# Reading a minibinder interface on a Pleurotus GST-domain protein

The target is a GST N-terminal domain-containing protein from Pleurotus. Its site combines a hydrophobic pocket, a neighbouring helix and a surface loop.

Target sequence: MAQAHIIFYDIISSLDPPAWSPNTWRVRYALNIKGIPFQTVWVEYPDIEDVCKKIGAAPTSPIAPHYTLPVIQDTSTGAVVSDGPLIVEYLDKQYPNTPTLFPSGTIALQYAFVDAHIAAISPIFPFSIPRVNEIINPHSEPYFRRTREASFGKKIEEITPVGEAYTEGWEKYKDGLGKVDGWFKKSGGPFITGDSITFADVTVASWMVCLKIIYGENSQQWRDIASWHDGRWDGLVNAFAKYQ

Starting binder, 94 residues: MPDLNDDPDERDLVAIARAMGHPFGFGASPAEGLVWYLVAAIQNGDVEQLRTYVDEDSPRYRYFDESDSADDRRNFASMQRIARKGLRYYAAQR

Here is the predicted structure of the unmutated complex.
Amino acid sequence: MAQAHIIFYDIISSLDPPAWSPNTWRVRYALNIKGIPFQTVWVEYPDIEDVCKKIGAAPTSPIAPHYTLPVIQDTSTGAVVSDGPLIVEYLDKQYPNTPTLFPSGTIALQYAFVDAHIAAISPIFPFSIPRVNEIINPHSEPYFRRTREASFGKKIEEITPVGEAYTEGWEKYKDGLGKVDGWFKKSGGPFITGDSITFADVTVASWMVCLKIIYGENSQQWRDIASWHDGRWDGLVNAFAKYQ
Amino acid sequence: MPDLNDDPDERDLVAIARAMGHPFGFGASPAEGLVWYLVAAIQNGDVEQLRTYVDEDSPRYRYFDESDSADDRRNFASMQRIARKGLRYYAAQR
């Protein structure tokens, strides 16, 4: 039996299994793609700052709240690493005999891709944020509500548009995914760089699996997404199924 | 565009917003959304959005008004100064 030297701090939900967050799924996928054994510590939103301070994790934001997940501890080295992309860079360097997610010469381009991807899909947030509020535990709900209502400037019940505005917002999300689909079409393979999975693919798959999980595979929302762009998004999640 | 370059704290917040590609994340800091929306509102002349930073009935105002954090208060005061600069700028534009 391999000893788990990686302790992975992930955001809990009320779901079974609890993993849902696209930001932490990137690390979970990376660990599973690399075949690195790990144990998960499940953290409620209001506890993130105290947990991070206790284990010595670096802040990820210059403005409050300063601490986020994912975070890993590597007990074999004593490292504590914050921020999803930095964690995966650390894993590439520390575990070089595993599949590389940041191939040489691609790091800056993959950071640029990640920024372009999140900008393209940002119309999803008014739909996903209230749904997340429904699936987190009572311990996290007041924190999540307070912080996200501040971000949107609205009550959480008012964030998702209704009626015609719902349809228009959902179409904007579809169009945003259409831009990402266009980038995949340029690659000539199933993945952004061709035949091999890289961190860019992990990022897109993490968002797709998040939406499948929080809405459920039988929801109208997931059925819509799965039908779009010749089934690309369902296909990508299925290609990543062995790393769940 | 109002001039946002003369106060280091305001300049730092604008730089954070410009580096962001999105207003939100589930595991990212929600304060980044506040800064992103503020800068976007200035760029687009969205006066109603700007008012949510100074309107004491808004969830944005109440979040920071109730905060014990000196960092939160400093950051929000800077966001309010930016919002007021934007409001003055667009009032002058008609």
């Amino acid at each position: 039996m391999a000893q788990a030297h990686i302790i992975f701090y992930d955001i809990i939900s009320s779901l079974d299994p609890p993993a849902w967050s696209p930001n932490t799924w990137r690390v979970r996928y990376a660990l599973n793609i690399k075949g690195i054994p790990f144990q998960t510590v499940w953290v409620e939103y209001p506890d993130i700052e105290d947990v991070c301070k206790k284990i010595g994790a670096a802040p990820t934001s210059p403005i409050a709240p300063h601490y986020t997940l994912p975070v890993i501890q590597d007990t074999s080295t004593g490292a504590v690493v914050s921020d999803g992309p930095l964690i995966v860079e650390y894993l590439d360097k520390q575990y070089p005999n595993t599949p590389t997610l940041f191939p040489s010469g691609t790091i800056a381009l993959q950071y640029a891709f990640v920024d372009a991807h999140i900008a393209a899909i940002s119309p999803i947030f008014p739909f996903s944020i209230p749904r997340v509020n429904e699936i987190i535990n009572p311990h996290s709900e007041p924190y999540f509500r307070r912080t996200r209502e501040a971000s949107f400037g609205k009550k959480i019940e008012e964030i998702t548009p209704v009626g015609e505005a719902y349809t228009e917002g959902w179409e904007k999300y579809k169009d945003g995914l259409g831009k990402v689909d266009g980038w995949f079409k340029k690659s000539g393979g199933p993945f952004i760089t061709g035949d091999s999975i890289t961190f860019a693919d992990v990022t897109v798959a993490s968002w797709m699996v998040c939406l499948k999980i929080i809405y459920g595979e039988n929801s109208q929302q997931w059925r819509d997404i799965a039908s779009w762009h010749d089934g690309r998004w369902d296909g990508l999640v299925n290609a990543f199924a062995k790393y769940q | 565009m109002p001039d946002l370059n003369d106060d280091p704290d305001e300049r730092d917040l604008v730089a954070i917003a410009r580096a962001m590609g999105h207003p939100f994340g589930f595991g990212a800091s929600p304060a980044e959304g506040l800064v992103w929306y503020l800068v976007a509102a200035i760029q687009n002349g969205d006066v109603e959005q700007l008012r949510t930073y100074v309107d004491e009935d808004s969830p944005r105002y109440r979040y920071f008004d109730e905060s014990d954090s000196a960092d939160d208060r400093r950051n929000f005061a800077s966001m309010q100064r930016i919002a007021r600069k934007g409001l003055r700028y667009y009032a002058a534009q008609r």

Target W20, P22, I129, V132 and W207 line the pocket, R146 to F152 lie along the helix, and the loop carries I63 and H66. The structures here are modelled, so read every effect on binding as a prediction, not a measurement. Each variant makes replacements in the template, the best binder so far.

## F to P at position 24

Problem: Quick sanity check on F to P at position 24: predicted gain, loss, or wash?

Solution: Gain, and this variant becomes the template. In a binder loop, F24 lies against target F125, I129, S151 and F152, whereas proline only grazes F125. Binder P30 loses its backbone hydrogen bond to target S151, while binder P23 settles against target S122. Proline restricts the backbone, so a better loop shape may outweigh the lost contacts.

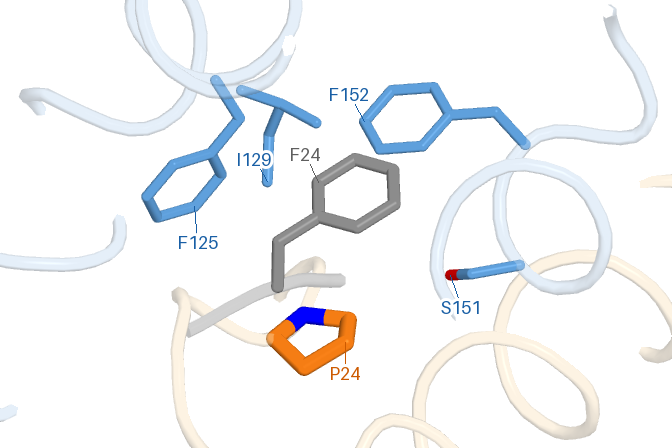
F to P at position 24 near target F125, I129, S151 and F152, with the old side chain gray, the new one orange and target residues blue. Each close-up shows one of several predicted models, with close polar atoms joined by dashes; the description keeps to bonds found in a majority of the models.

## G to S at position 25, Y to A at position 63

Problem: Say we build both replacements into the binder. Gain, loss, or no real change in predicted binding?

Solution: A large loss, with no reliable pose. In the template, Y63 in helix 4 rests on target R146, T147 and A150, a surface alanine is too small to cover. Binder G25 skims target F125 and may give its loop needed flexibility. Either replacement could be responsible.

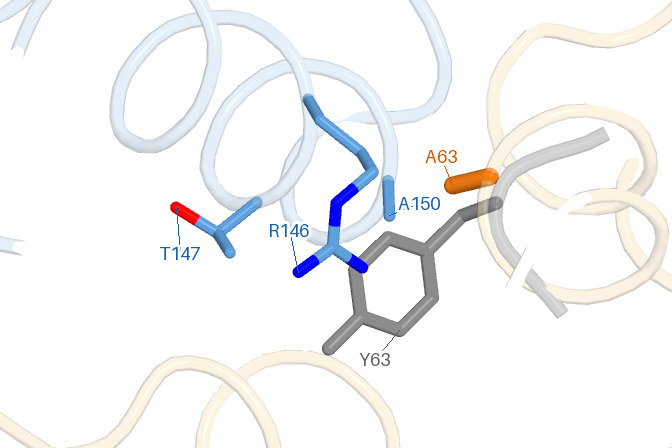
Y to A at position 63, with target R146, T147 and A150.

## F to L at position 26, A to F at position 31

Problem: Is this pair predicted to harm or help the complex?

Solution: It helps greatly, and both replacements enter the template. In the binder loop, leucine keeps target P22 and I129, gives up W20, S128, V132 and W207, and adds F144 and a backbone hydrogen bond to R148. In helix 2, F31 offers target I63 a broader hydrophobic face than alanine does. Binder G27 and S29 also engage target H66, though some packing elsewhere disappears. Neither replacement can take sole credit.

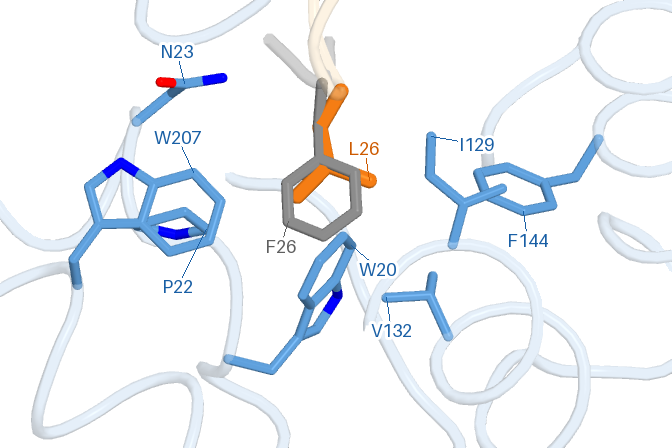
F to L at position 26, with target W20, P22, I129, F144 and W207.

## F to V at position 31, L to K at position 34

Problem: Is modelled complex formation favoured or disfavoured by these replacements?

Solution: Strongly disfavoured, and no dependable pose emerges. In the template's helix 2, F31 leans on target I63 and L34 brushes target S151. Valine has less reach and suits helices less well, while lysine brings a charge, so either might unsettle this region.

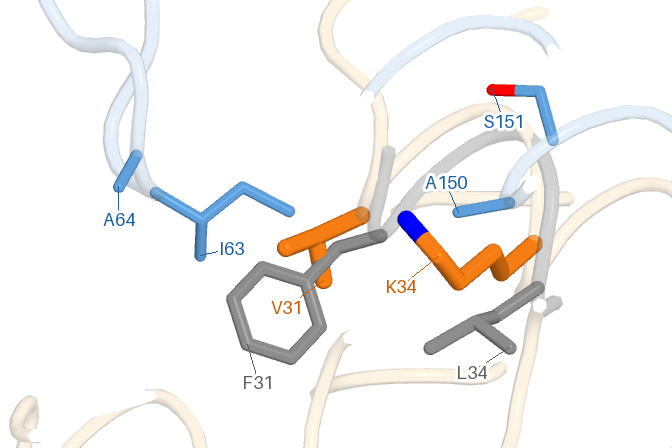
F to V at position 31 and L to K at position 34, with target I63, A64, A150 and S151.

## H to I at position 22, R to T at position 60

Problem: Would this variant be expected to bind more weakly than the template, or more strongly?

Solution: Much more weakly, most likely. In helix 4, binder R60 hydrogen-bonds to the backbone of target A150, S151 and F152 and lies against A150 and G153. The shorter threonine keeps only the bond to A150. Binder loop position 22 retains target I118 but trades A119 for the charged D115, a poor partner for isoleucine. Both changes plausibly contribute.

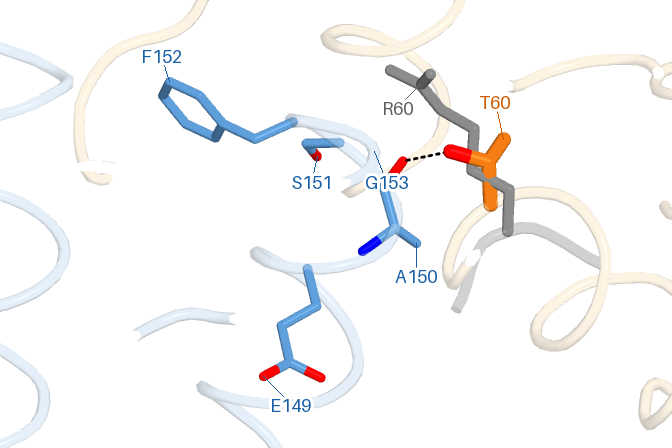
R to T at position 60, with target E149 through G153.

## R to G at position 62

Problem: Can you tell whether R to G at position 62 damages the modelled interface?

Solution: Predicted binding likely holds, and the template stays. In helix 4, R62 only grazes target R146, whereas glycine makes a backbone hydrogen bond to it. Binder D65 also meets that arginine, but binder R60 and Y63 lose some packing. These shifts may cancel.

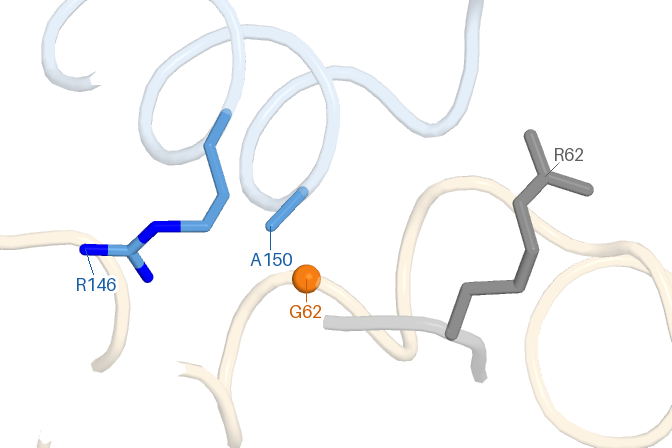
R to G at position 62 near target R146 and A150, with the old binder laid onto the new pose.

## D to R at position 12, L to F at position 26, R to M at position 60

Problem: A quick check on this trio: predicted gain, loss, or wash?

Solution: A large loss. Position 12, in helix 1, has no lasting target contact either way, and F26 reaches more of the pocket than leucine. M60 still touches target A150 but cannot donate arginine's hydrogen bonds to the target backbone. That is the likeliest cause, though it is not isolated.

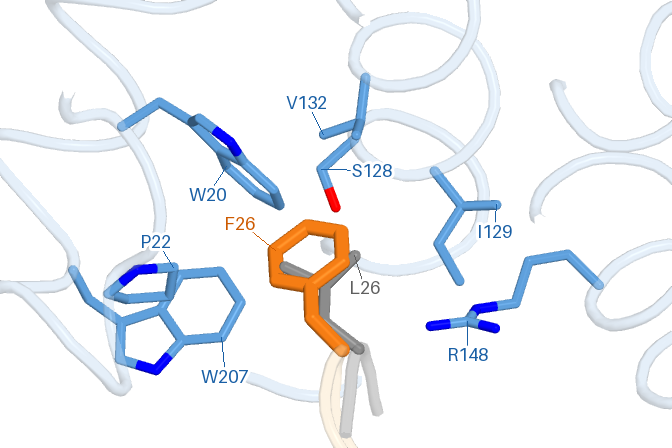
L to F at position 26, with target W20, P22, I129, R148 and W207.

## D to R at position 12

Problem: Say we introduce D to R at position 12 alone. Gain, loss, or no real change in predicted binding?

Solution: No real change, so the template keeps aspartate. Neither side chain steadily meets the target, which may explain why reversing the charge matters little. Binder S29 gains a backbone hydrogen bond to target H66 without evident benefit.

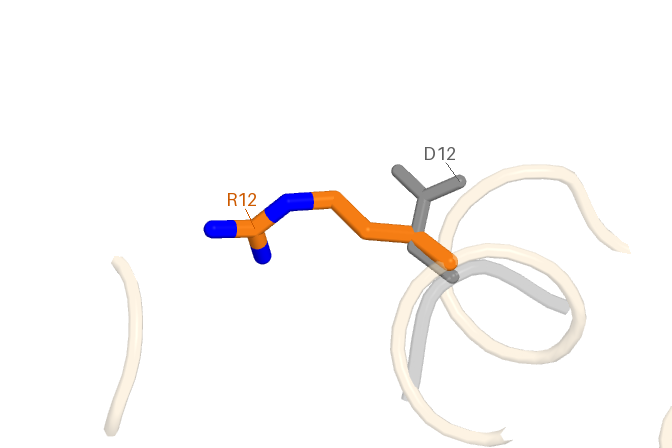
D to R at position 12, with no target residue close enough to draw.

## G to I at position 27, F to W at position 31, Q to F at position 49

Problem: Are these replacements harmful or helpful to the modelled complex?

Solution: Very harmful, leaving the pose uncertain. In the template, the loop backbone at G27 bonds to target H66, F31 meets target I63, and Q49 in helix 3 skims target F152 and G153. Every replacement adds bulk, so crowding is plausible, as is strain from losing glycine.

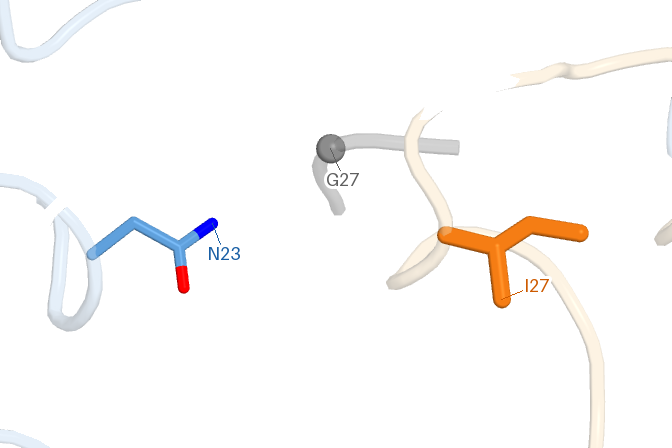
G to I at position 27 near target N23, with the variant laid onto the earlier design's pose.

## R to Q at position 62

Problem: Does R to Q at position 62 favour or disfavour predicted complex formation?

Solution: Neither, and the template is unchanged. Glutamine gives up the faint contact with target R146, and binder R60 stops resting on target A150. Since glycine is tolerated too, this side chain seems to contribute little.

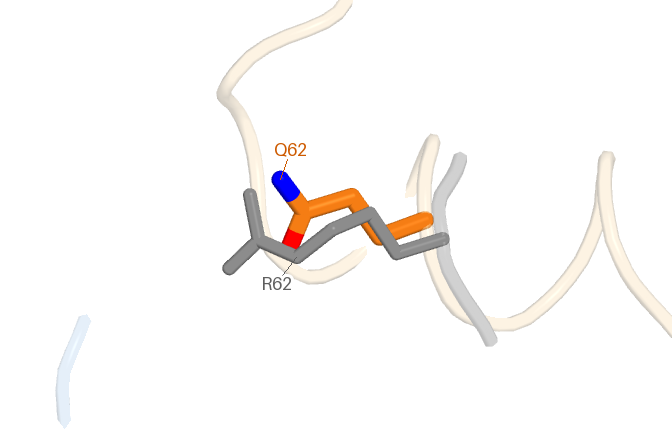
R to Q at position 62, with no target residue near enough to show.

## L to F at position 26, P to I at position 59, R to M at position 60

Problem: Should we expect weaker or stronger binding than the template's?

Solution: Far weaker is the prediction, with no trustworthy pose. In helix 4, the template's P59 sits against target E149 while its R60 bonds to the target backbone. Methionine again removes that bonding ability, and losing proline may alter the local shape. Their effects cannot be separated from that of F26 in the loop.

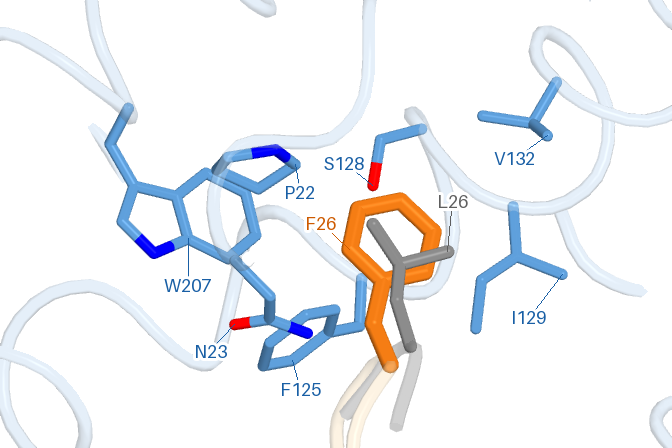
L to F at position 26, with target P22, F125, I129, V132 and W207.

## D to R at position 12, L to F at position 26, L to A at position 34

Problem: Can you tell whether this combination damages the interface?

Solution: It does not: predicted binding benefits greatly, and all three replacements join the template. F26 leaves target F144 but adds W20, S128, V132 and W207, keeping P22, I129 and the backbone bond to R148. Binder R12 just brushes target I63. In helix 2, A34 grazes target A150 as well as the S151 that leucine skims.

The aromatic ring plausibly fills the pocket better, and alanine may ease the fit, but neither is tested alone. Both earlier variants that restore F26 also carry M60, which points to the loss of R60 as their problem.

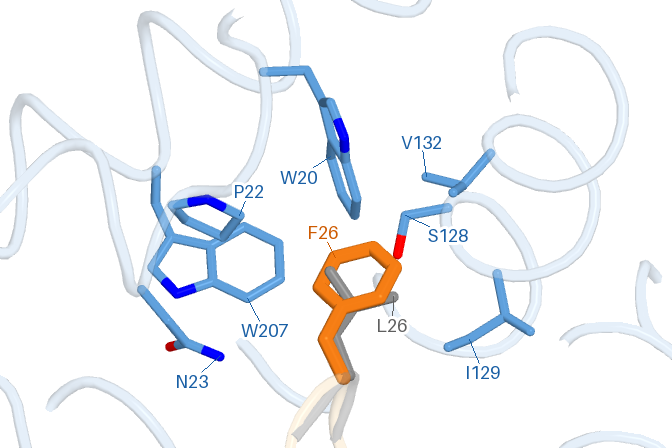
L to F at position 26, with target W20, P22, S128, I129, V132 and W207.

## P to V at position 23, F to W at position 26, P to K at position 30

Problem: Quick sanity check on these replacements: computed gain, loss, or wash?

Solution: A large loss. In the binder loop, V23 keeps target S122 and adds F125, while W26 trades target P22 for F125. In helix 2, K30 meets target T147 as proline does. The contacts do not explain the drop, though lost proline rigidity or an oversized ring might.

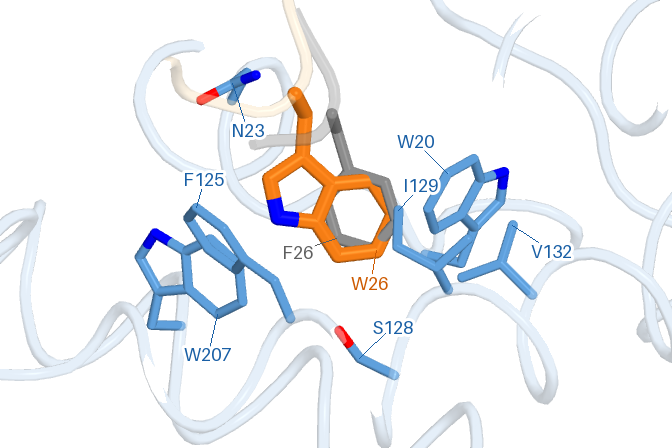
F to W at position 26, with target W20, F125, I129, V132 and W207.

## P to L at position 30, A to S at position 34

Problem: Say we put this pair into helix 2. Gain, loss, or no real change in expected binding?

Solution: Loss, and a large one. Binder position 30 moves from target T147 to A150 and S151, while binder S34 keeps only a light touch on target A150. Proline may help start this helix, and serine favours helices less than alanine, so either could disturb its placement.

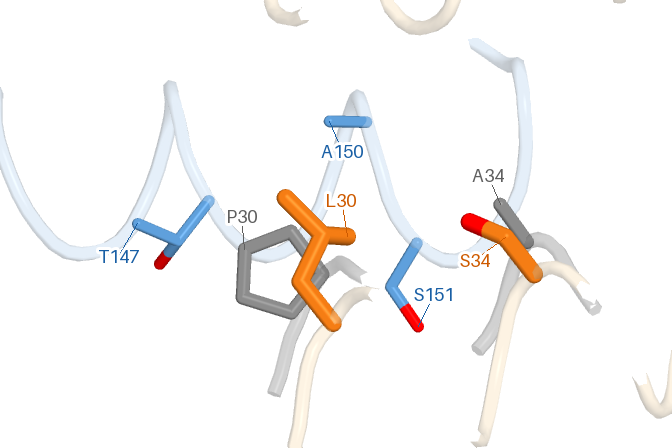
P to L at position 30 and A to S at position 34, with target T147, A150 and S151.

## R to P at position 12, P to I at position 23

Problem: Is complex formation predicted to be favoured or disfavoured here?

Solution: Strongly disfavoured. Binder position 23 loses target S122, and positions 12 and 16 lose target I63. Binder G27 and S29 let go of target H66, although binder F26 and P30 pick up target F125 and A150, respectively. Proline may distort helix 1, or isoleucine may loosen the loop.

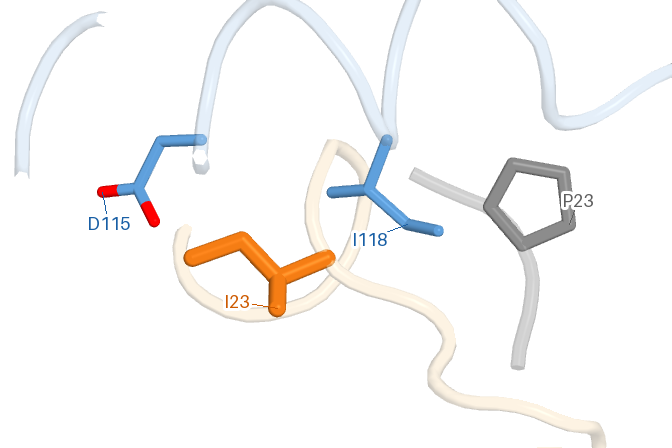
P to I at position 23 near target D115 and I118, with the old binder laid onto the new pose.

## What the target wants

The best design in this ranked series: MPDLNDDPDERRLVAIARAMGHPPGFGASPFEGAVWYLVAAIQNGDVEQLRTYVDEDSPRYRYFDESDSADDRRNFASMQRIARKGLRYYAAQR

It carries D to R at position 12, F to P at position 24, A to F at position 31 and L to A at position 34. Its predicted binding is far better than the starting binder's, and its interface is modelled with confidence.

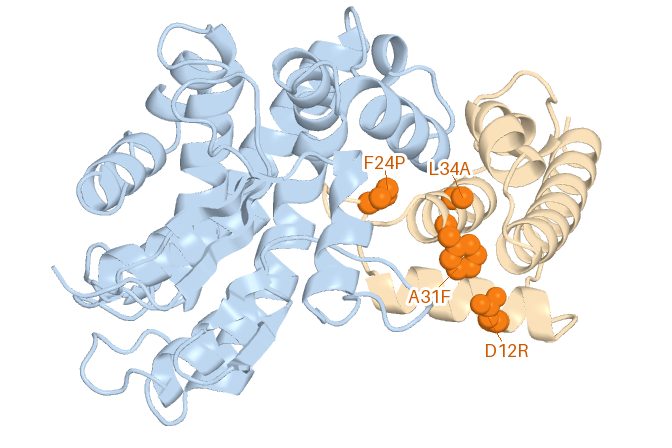
The whole final complex, target pale blue and binder pale orange, with side chains that differ from the start as orange spheres.

At the target pocket, the predictions favour phenylalanine at binder position 26, though leucine is workable, presented by a loop containing P23, P24, G25 and G27. At the target loop, they favour hydrophobic binder I16 and F31 against target I63, with binder G27 and S29 beside target H66.

Along the target helix, they favour a long hydrogen-bond donor, binder R60, reaching the backbone of target A150 and S151. The binder's aromatic Y37 and Y63, rigid P30 and P59, and small A34 complete that face, while positions 12 and 62 tolerate the single replacements tried.

The predictions argue against replacing binder R60 or Y63, removing P23, P30 or the loop glycines, putting tryptophan at 26 or 31, or making position 34 polar. Each of these warnings is an inference from variants with several replacements.